The target was a DUF4890 domain-containing protein from Bacteroidales, possibly a single domain of the full protein.

Target sequence: MKKILLLLFILASSSATYAQTGDESLYYNNIEVYKDLQLSSAQAAQIKELKREVKKQFQAIGRDRIISGYEKGQRKRALALKHKSDIEKILTKKQVNVFENKYGKMSKNDGLKDIIGDTYEHKLDALEKRYEAEKDAIGDNDNLSKSEKKARLESLKDTYKSQKESLKRERKSAKNAFS

The starting design, a 94-residue minibinder: SRAVEEFLETLENAVFAMAAADPEDPEDLEASQRGAQYVVNTLERYGFERLARSMTRRELHQAEVLIEVIEPLAEFEDEELERVVRRARERLAE

A model of the two together, with the target as the first chain:
Amino acid sequence: MKKILLLLFILASSSATYAQTGDESLYYNNIEVYKDLQLSSAQAAQIKELKREVKKQFQAIGRDRIISGYEKGQRKRALALKHKSDIEKILTKKQVNVFENKYGKMSKNDGLKDIIGDTYEHKLDALEKRYEAEKDAIGDNDNLSKSEKKARLESLKDTYKSQKESLKRERKSAKNAFS
Amino acid sequence: SRAVEEFLETLENAVFAMAAADPEDPEDLEASQRGAQYVVNTLERYGFERLARSMTRRELHQAEVLIEVIEPLAEFEDEELERVVRRARERLAE
Repeated sequence: MKKILLLLFILASSSATYAQTGDESLYYNNIEVYKDLQLSSAQAAQIKELKREVKKQFQAIGRDRIISGYEKGQRKRALALKHKSDIEKILTKKQVNVFENKYGKMSKNDGLKDIIGDTYEHKLDALEKRYEAEKDAIGDNDNLSKSEKKARLESLKDTYKSQKESLKRERKSAKNAFS
Repeated sequence: SRAVEEFLETLENAVFAMAAADPEDPEDLEASQRGAQYVVNTLERYGFERLARSMTRRELHQAEVLIEVIEPLAEFEDEELERVVRRARERLAE
């Protein structure tokens, strides 16, 4: 487990957008980019407005100083489920079926799966940034011969690839826990 | 059991509270951090180790995943979070 100080550093440097993308990881968050749905201009405009309004509602819940953290979570979860329902009222049954056939069936846990997915994307991004930093450190180390640099860089790359694949497997397993 | 269901619902609610926090709003971010402390207090109150003994393998895996999601979203005592995650993972390995 990483230390709390390390977590704060990661959040400050690379995952400052993490909480912000948390707002964007709601169910149907990226629906407008799926060209297969053939959203009408009216549907796209309605979805854009719904997303704008739900963001404001999440902020209002978060800023409420009277309700407990537990109640904030309950209200945010209820709001996410309502947002899913509101999007589905805009979509036709055919569009919902196209989405389900291509991207999987919708469930009440899909908001959690999107959040899980975003968490692992941030973990993968952090892994890549560490790899790039270690790669540069080896290349910049004037105390290493060219042969020593090559050996260390190959070992680093192999380790990175293994860790990357492990995180991808973890992501799949984590999402499946809520399927 | 009902206690396990309430515990998992508490973790799920904490995930939504923190994941939907706006980092550009200091008040919302501060409230999200307090939500994380609420999760820590809830884990202590329910006695997660005791609850874990009554969880199915799937429920233990769900709890571990939710805690993994919460960790990067919030400030926690490292030792408490490490202990909880380690216990959950150990039970999944059984």

The site was mostly helical. Binder helix 1 lay against target Leu112, Ile115 and a basic stretch containing Lys76 and Arg77, while the following loop and helix 2 approached target Arg63 and Arg65. Binder helix 4 ran across target Ile116, Thr119, Ala177 and Phe178. All structures were computed, and so was every verdict on whether a substitution strengthened, weakened or maintained binding; nothing was measured. Each step was applied to the baseline, the best design up to that point.

## Step 1: position 65

The substitution p.Val65Gly ranked level with the baseline and was not kept. In helix 4, valine had packed against target Ile116, Ala174 and Phe178; glycine only grazed the first two. The pose shifted and binder Val69 reached target Ile115, which may have offset the lost packing.

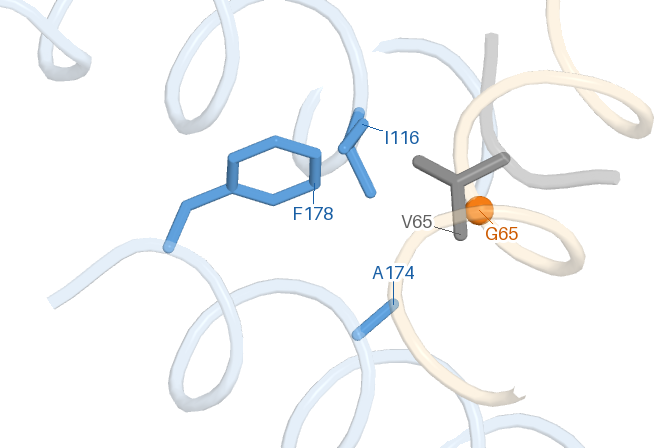
Close-up of p.Val65Gly with the old side chain in gray, the new residue in orange and target Ile116, Ala174 and Phe178 in blue. Each close-up shows one of several predicted models, with close polar atoms joined by dashes; a bond that most other predictions lack is treated as absent in the text.

## Step 2: positions 62 and 73

Together, p.Gln62Asn and p.Leu73Phe ranked far worse and were discarded. In helix 4, Gln62 had hydrogen-bonded to the backbone of target Ala177 and packed on Ala177 and Phe178, while Leu73 had rested on target Tyr18. The variant gave no reliable pose. The shorter asparagine might have fallen short of that backbone, but neither change was tested alone.

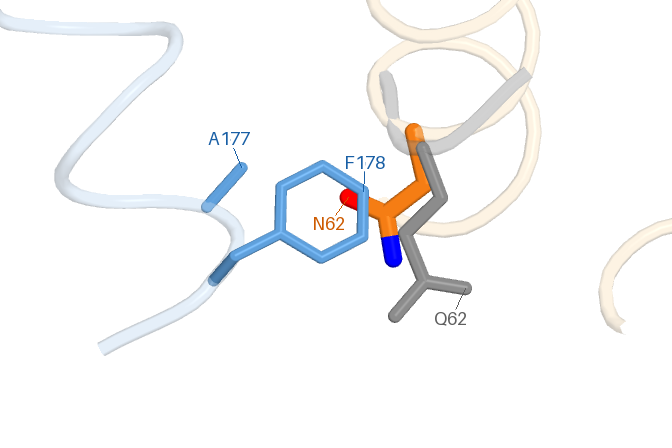
The p.Gln62Asn site beside target Ala177 and Phe178.

## Step 3: positions 13 and 62

The pair p.Asn13Asp and p.Gln62Val underperformed in silico and was dropped. Asn13, in helix 1, had lain against target Gly73 and Gln74. Again the binder could not be placed with confidence. Valine cannot make the side-chain hydrogen bond of Gln62, a possible cause, although the new charge at position 13 could not be excluded here.

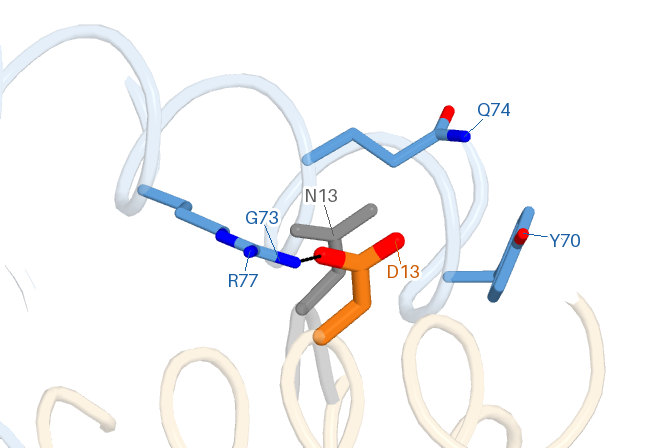
The p.Asn13Asp site with target Tyr70, Gly73, Gln74 and Arg77.

## Step 4: positions 72 and 73

With p.Pro72Ala and p.Leu73Arg, the design outperformed the baseline in silico and replaced it. Arg73 kept the leucine's packing on target Tyr18 and added a hydrogen bond to target Thr119. Ala72, like the proline, made only glancing contacts. Removing proline may have steadied helix 4, and arginine offered a long stem with a polar tip, but their contributions were not separable.

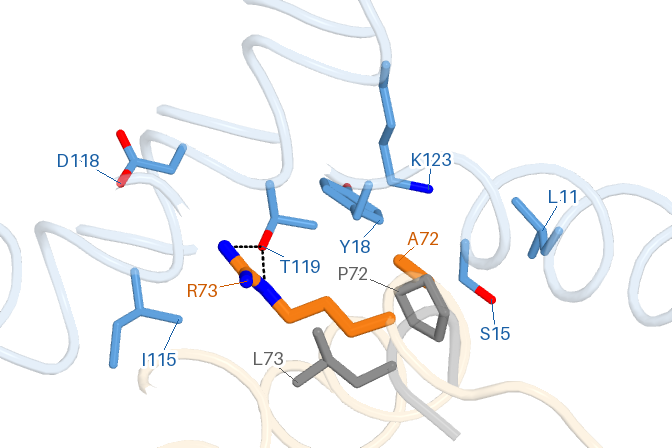
The p.Pro72Ala and p.Leu73Arg sites among target residues including Tyr18, Asp118, Thr119 and Lys123.

## Step 5: position 30

By the score, p.Glu30Arg was equivalent to the baseline, which stayed. This helix 2 glutamate had no consistent target partner. The arginine sat near target Arg65 in a shifted pose, yet the like charges carried no evident cost.

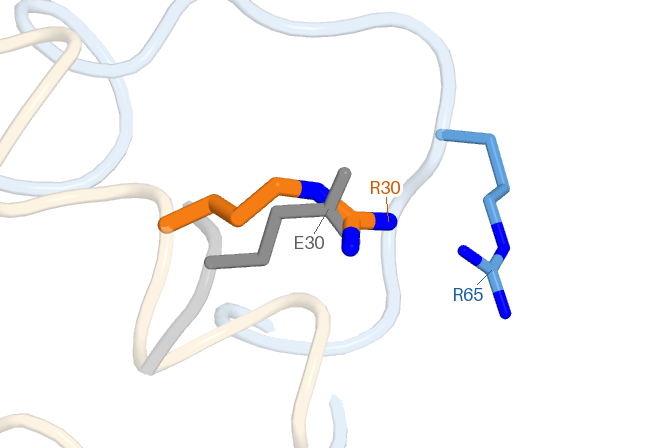
Close-up of p.Glu30Arg near target Arg65.

## Step 6: positions 12 and 73

Combining p.Glu12Tyr with p.Arg73Tyr proved inferior by the score, and neither was retained. Tyr12, in helix 1, still packed on target Arg77 and Leu112 but exchanged the Arg77 salt bridge for a hydrogen bond to the target Lys108 backbone. Tyr73 hydrogen-bonded to target Tyr18 instead of Thr119. The pose moved and binder Phe16 lost target Leu112, so the cost may have been spread over several contacts.

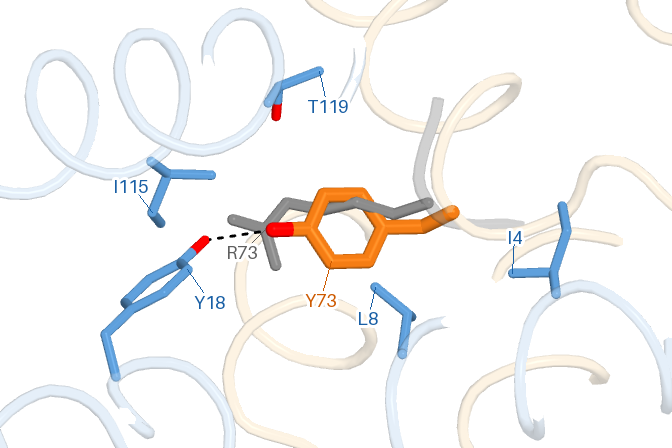
View of p.Arg73Tyr with target Tyr18, Ile115 and Thr119, the old binder laid onto the new pose.

## Step 7: position 15

The ranking was unchanged by p.Val15Ile, and the baseline stood. Both side chains packed from helix 1 onto target Ile115, so the extra carbon found no new partner. Binder Phe16 lost a contact with target Leu26 without apparent penalty.

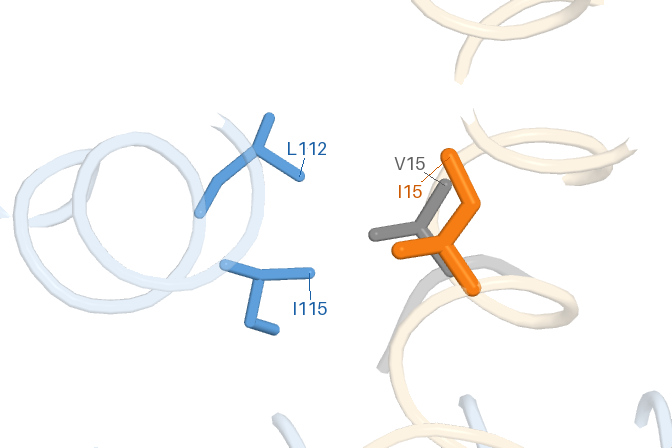
Close-up of p.Val15Ile beside target Leu112 and Ile115.

## Step 8: positions 15 and 74

Introducing p.Val15Leu and p.Ala74Thr produced a tie in silico, so both were set aside. Leucine also packed on target Ile115, despite a change of pose, and position 74 in helix 4 made no lasting target contact either way. Position 15 seemed to accept aliphatic side chains of several shapes.

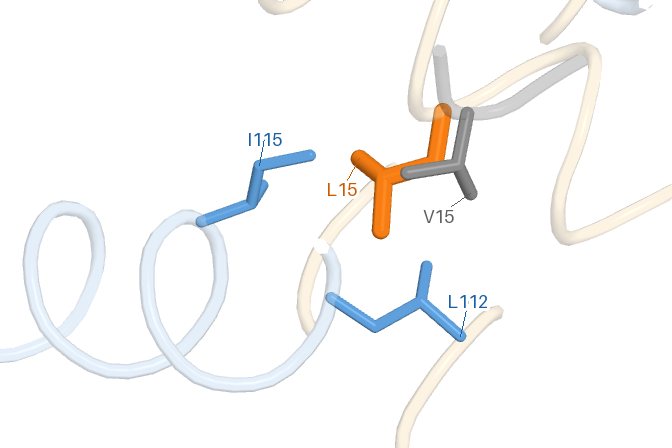
Close-up of p.Val15Leu beside target Leu112 and Ile115.

## Step 9: position 82

The p.Glu82Phe variant ranked about the same and was not adopted. Neither residue at this helix 5 position engaged the target consistently, which probably explained why so large a chemical change mattered so little.

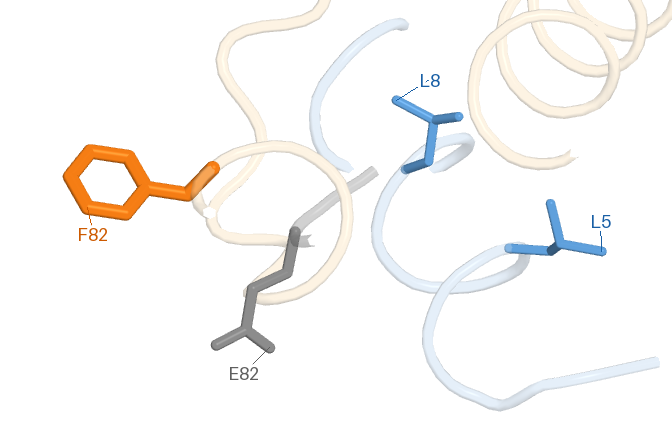
The p.Glu82Phe site with target Leu5 and Leu8.

## Step 10: position 13

On its own, p.Asn13Asp matched the baseline by the score and was not carried forward. Aspartate packed on target Gly73 and Gln74 as asparagine had, and binder Arg73 gained a salt bridge with target Asp118. This tolerance pointed to p.Gln62Val as the likelier liability in step 3, although the baseline had since changed.

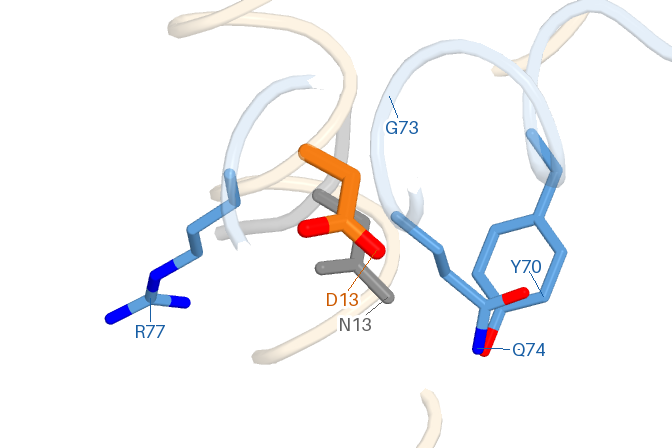
Close-up of p.Asn13Asp with target Tyr70, Gly73, Gln74 and Arg77.

## Step 11: positions 17 and 73

The substitutions p.Ala17Glu and p.Arg73His ranked on a par with the baseline, which was retained. Where alanine had only brushed the target from helix 1, Glu17 packed on target Gly62 and formed a salt bridge with Lys76. His73 gave up target Tyr18 and Thr119 for Ala19. As the pose shifted, binder Asp28 paired with target Arg63, while binder Glu12 lost its packing on target Arg77. Gains and losses may have cancelled.

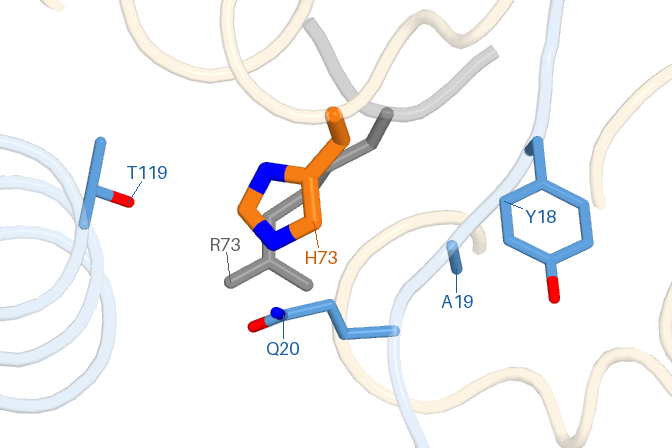
View of p.Arg73His with target Tyr18, Ala19, Gln20 and Thr119, the old binder laid onto the new pose.

## Step 12: positions 68 and 72

The double substitution p.Glu68Val and p.Ala72Phe was superior by the score and became the baseline. Val68 surrendered a salt bridge with target Lys123 and hardly reached the target. One turn along helix 4, Phe72 packed against target Thr119, His122 and Lys123, surface that alanine had left largely uncovered. The pose adjusted, adding salt bridges from binder Glu12, Arg73 and Arg89 to target Lys108, Asp118 and Glu170, respectively, while helix 1 lost some packing. The ring was a plausible source of the gain but was never tested alone.

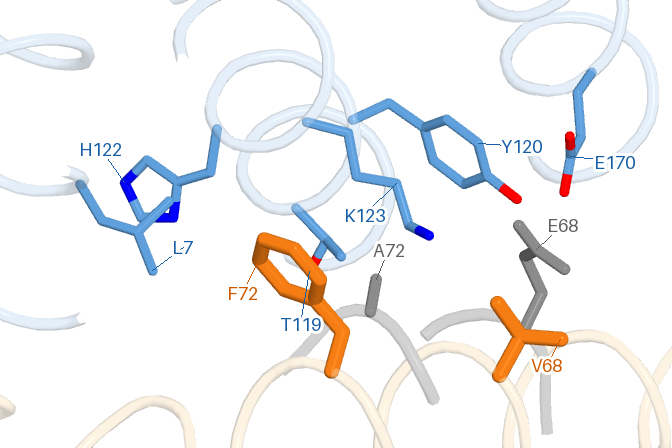
View of p.Glu68Val and p.Ala72Phe with target Thr119, Tyr120, His122, Lys123 and Glu170, the old binder laid onto the new pose.

## Step 13: position 12

With p.Glu12Met the ranking held steady, and glutamate was kept. Methionine preserved the packing on target Leu112 but lost the Lys108 salt bridge, and binder Leu66 also reached Leu112 in the altered pose. That charge pair appeared dispensable.

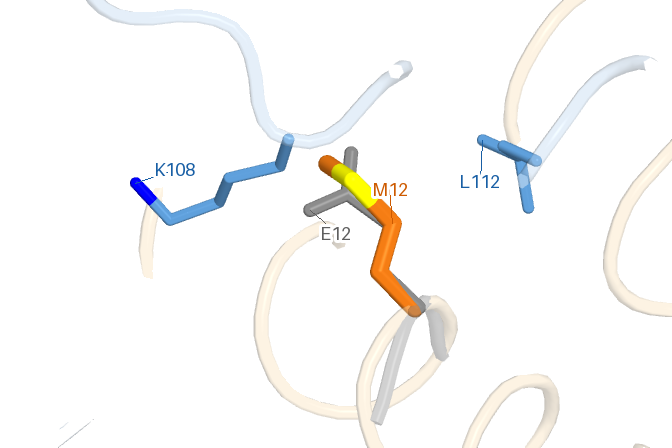
View of p.Glu12Met with target Lys108 and Leu112, the old binder laid onto the new pose.

## Step 14: positions 14 and 16

Together, p.Ala14Leu and p.Phe16Leu performed comparably to the baseline in silico and were not kept. Position 14 in helix 1 stayed without a regular target partner. Leu16 retained the phenylalanine's contacts with target Lys108, Leu112 and Ile115 but not Gly111. The pose shifted, with binder Glu12 and Asn13 making new polar contacts that perhaps compensated for the smaller side chain.

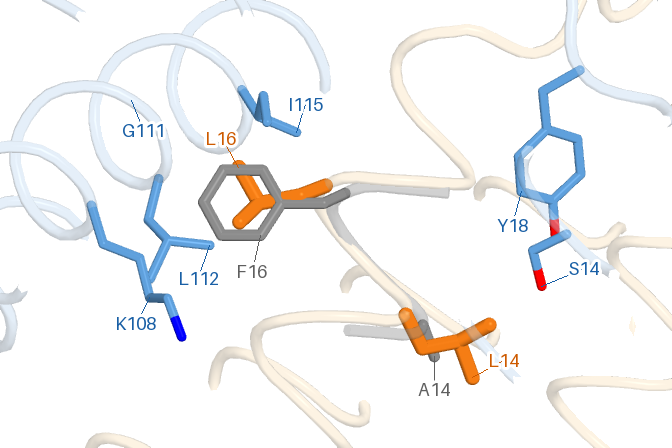
View of p.Ala14Leu and p.Phe16Leu with target residues including Lys108, Gly111, Leu112 and Ile115, the old binder laid onto the new pose.

## Step 15: position 16

The single substitution p.Phe16Trp ranked better and was carried forward. Tryptophan kept target Gly111, Leu112 and Ile115, left Lys108, and reached Tyr27, Arg77 and Ala80. In the new pose, binder Glu12 and Asn13 regained packing on target Arg77 and Gly73, respectively. Since leucine had been tolerated here, the larger indole probably helped by covering spare surface that neither smaller residue spanned.

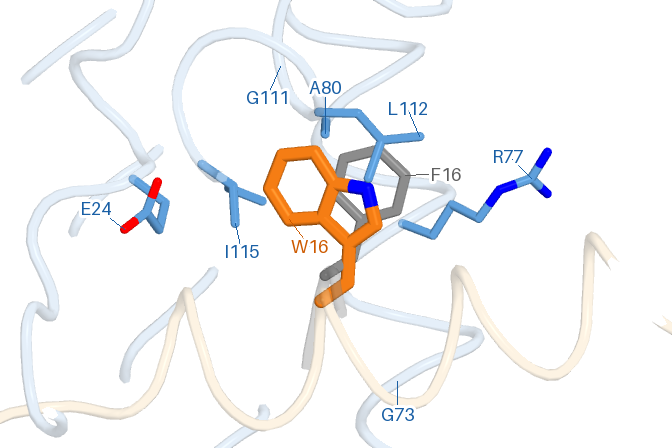
View of p.Phe16Trp with target residues including Arg77, Ala80, Gly111, Leu112 and Ile115, the old binder laid onto the new pose.

## Step 16: positions 71 and 75

Pairing p.Glu71Gly with p.Glu75Phe gave a design that underperformed heavily in silico and was rejected. Neither glutamate had engaged the target much. Gly71 skimmed target Leu11, and Phe75, in the loop after helix 4, packed on target Leu11 and Ser14. The pose moved, costing binder Asp28 its salt bridge with target Lys72 and binder Glu12 its packing on target Arg77. Glycine may also have loosened helix 4.

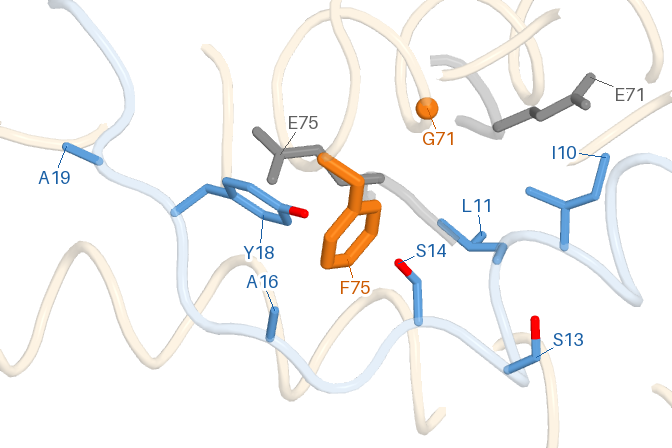
The p.Glu71Gly and p.Glu75Phe sites among target residues including Leu11, Ser13, Ser14 and Tyr18.

## Step 17: position 77

The p.Glu77Ser variant was markedly inferior by the score, leaving the baseline in place. Neither side chain at this loop position had a stable target contact, so local contacts did not explain the drop. The effect may have been indirect: the pose shifted, and the salt bridges from binder Asp22 to target Arg63 and from binder Arg89 to target Glu170 disappeared.

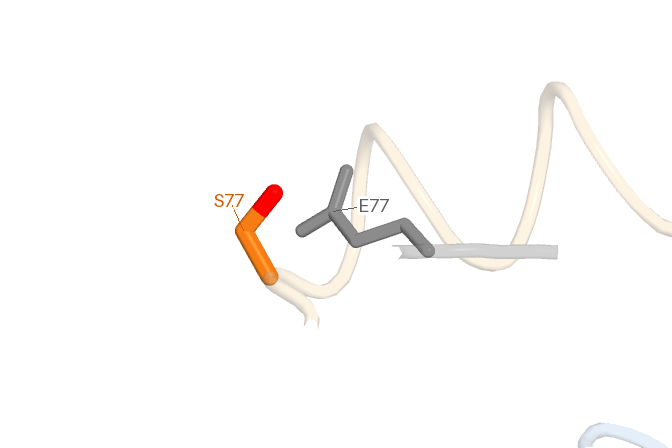
View of p.Glu77Ser, with the old binder laid onto the new pose and no target residue near enough to draw.

## Step 18: positions 39 and 65

With p.Val39Ala and p.Val65Ile, the design ranked much worse, and both were discarded. Ile65 touched the same target residues as valine, Ile116, Ala174 and Phe178, and position 39 in helix 2 had no steady partner. Binder Glu9 lost its salt bridge with target Arg77, and binder Glu12 its packing there. Crowding at position 65 or weaker packing within the binder at position 39 was conceivable, but the contacts settled neither.

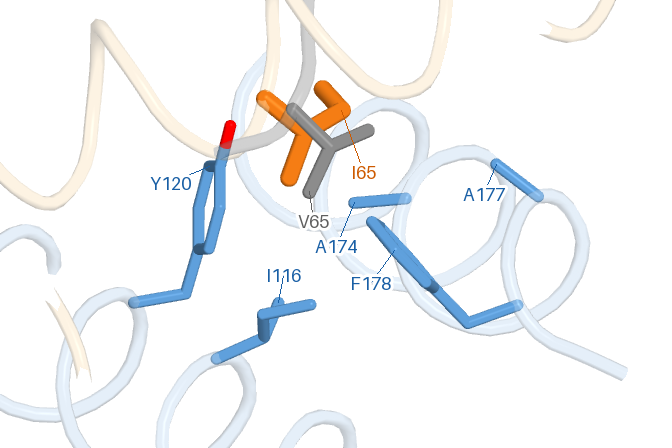
Close-up of p.Val65Ile with target Ile116, Tyr120, Ala174, Ala177 and Phe178.

## The resulting design

The best design was the step 15 baseline, carrying p.Phe16Trp, p.Glu68Val, p.Ala72Phe (originally Pro72) and p.Leu73Arg. It ranked far better than the start, and its interface was predicted with confidence.

Final sequence: SRAVEEFLETLENAVWAMAAADPEDPEDLEASQRGAQYVVNTLERYGFERLARSMTRRELHQAEVLIVVIEFRAEFEDEELERVVRRARERLAE

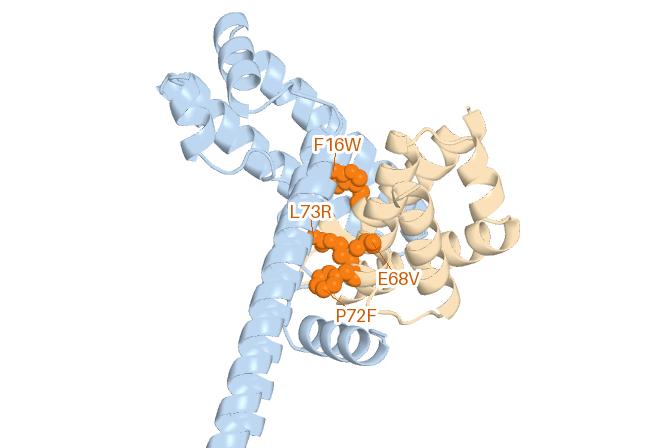
The whole final complex, with the target in pale blue, the binder in pale orange and the side chains that differ from the start as orange spheres.

## What the predictions favored

On binder helix 1, the predictions favored a large aromatic at position 16, with tryptophan spanning target Tyr27, Arg77, Leu112 and Ile115; this was the only gain traced to one substitution. An aliphatic residue at position 15 covered target Ile115. Acidic binder residues 9, 12, 22, 25, 27 and 28 complemented target Arg63, Arg65, Lys72, Lys76 and Arg77, though Glu12 was replaceable by methionine.

On helix 4, they favored keeping Gln62 for the target Ala177 backbone and Val65 against target Ile116 and Phe178, although glycine was tolerated at 65. Phe72 over target Thr119, His122 and Lys123, alongside Val68, and Arg73 toward target Asp118 and Thr119 came from improvements made in pairs.

The predictions argued against replacing Gln62 with shorter residues, and against the combinations Tyr12 with Tyr73, Gly71 with Phe75, and Ala39 with Ile65. They also favored leaving binder Glu77 alone, since even a residue without direct target contact could matter to predicted binding.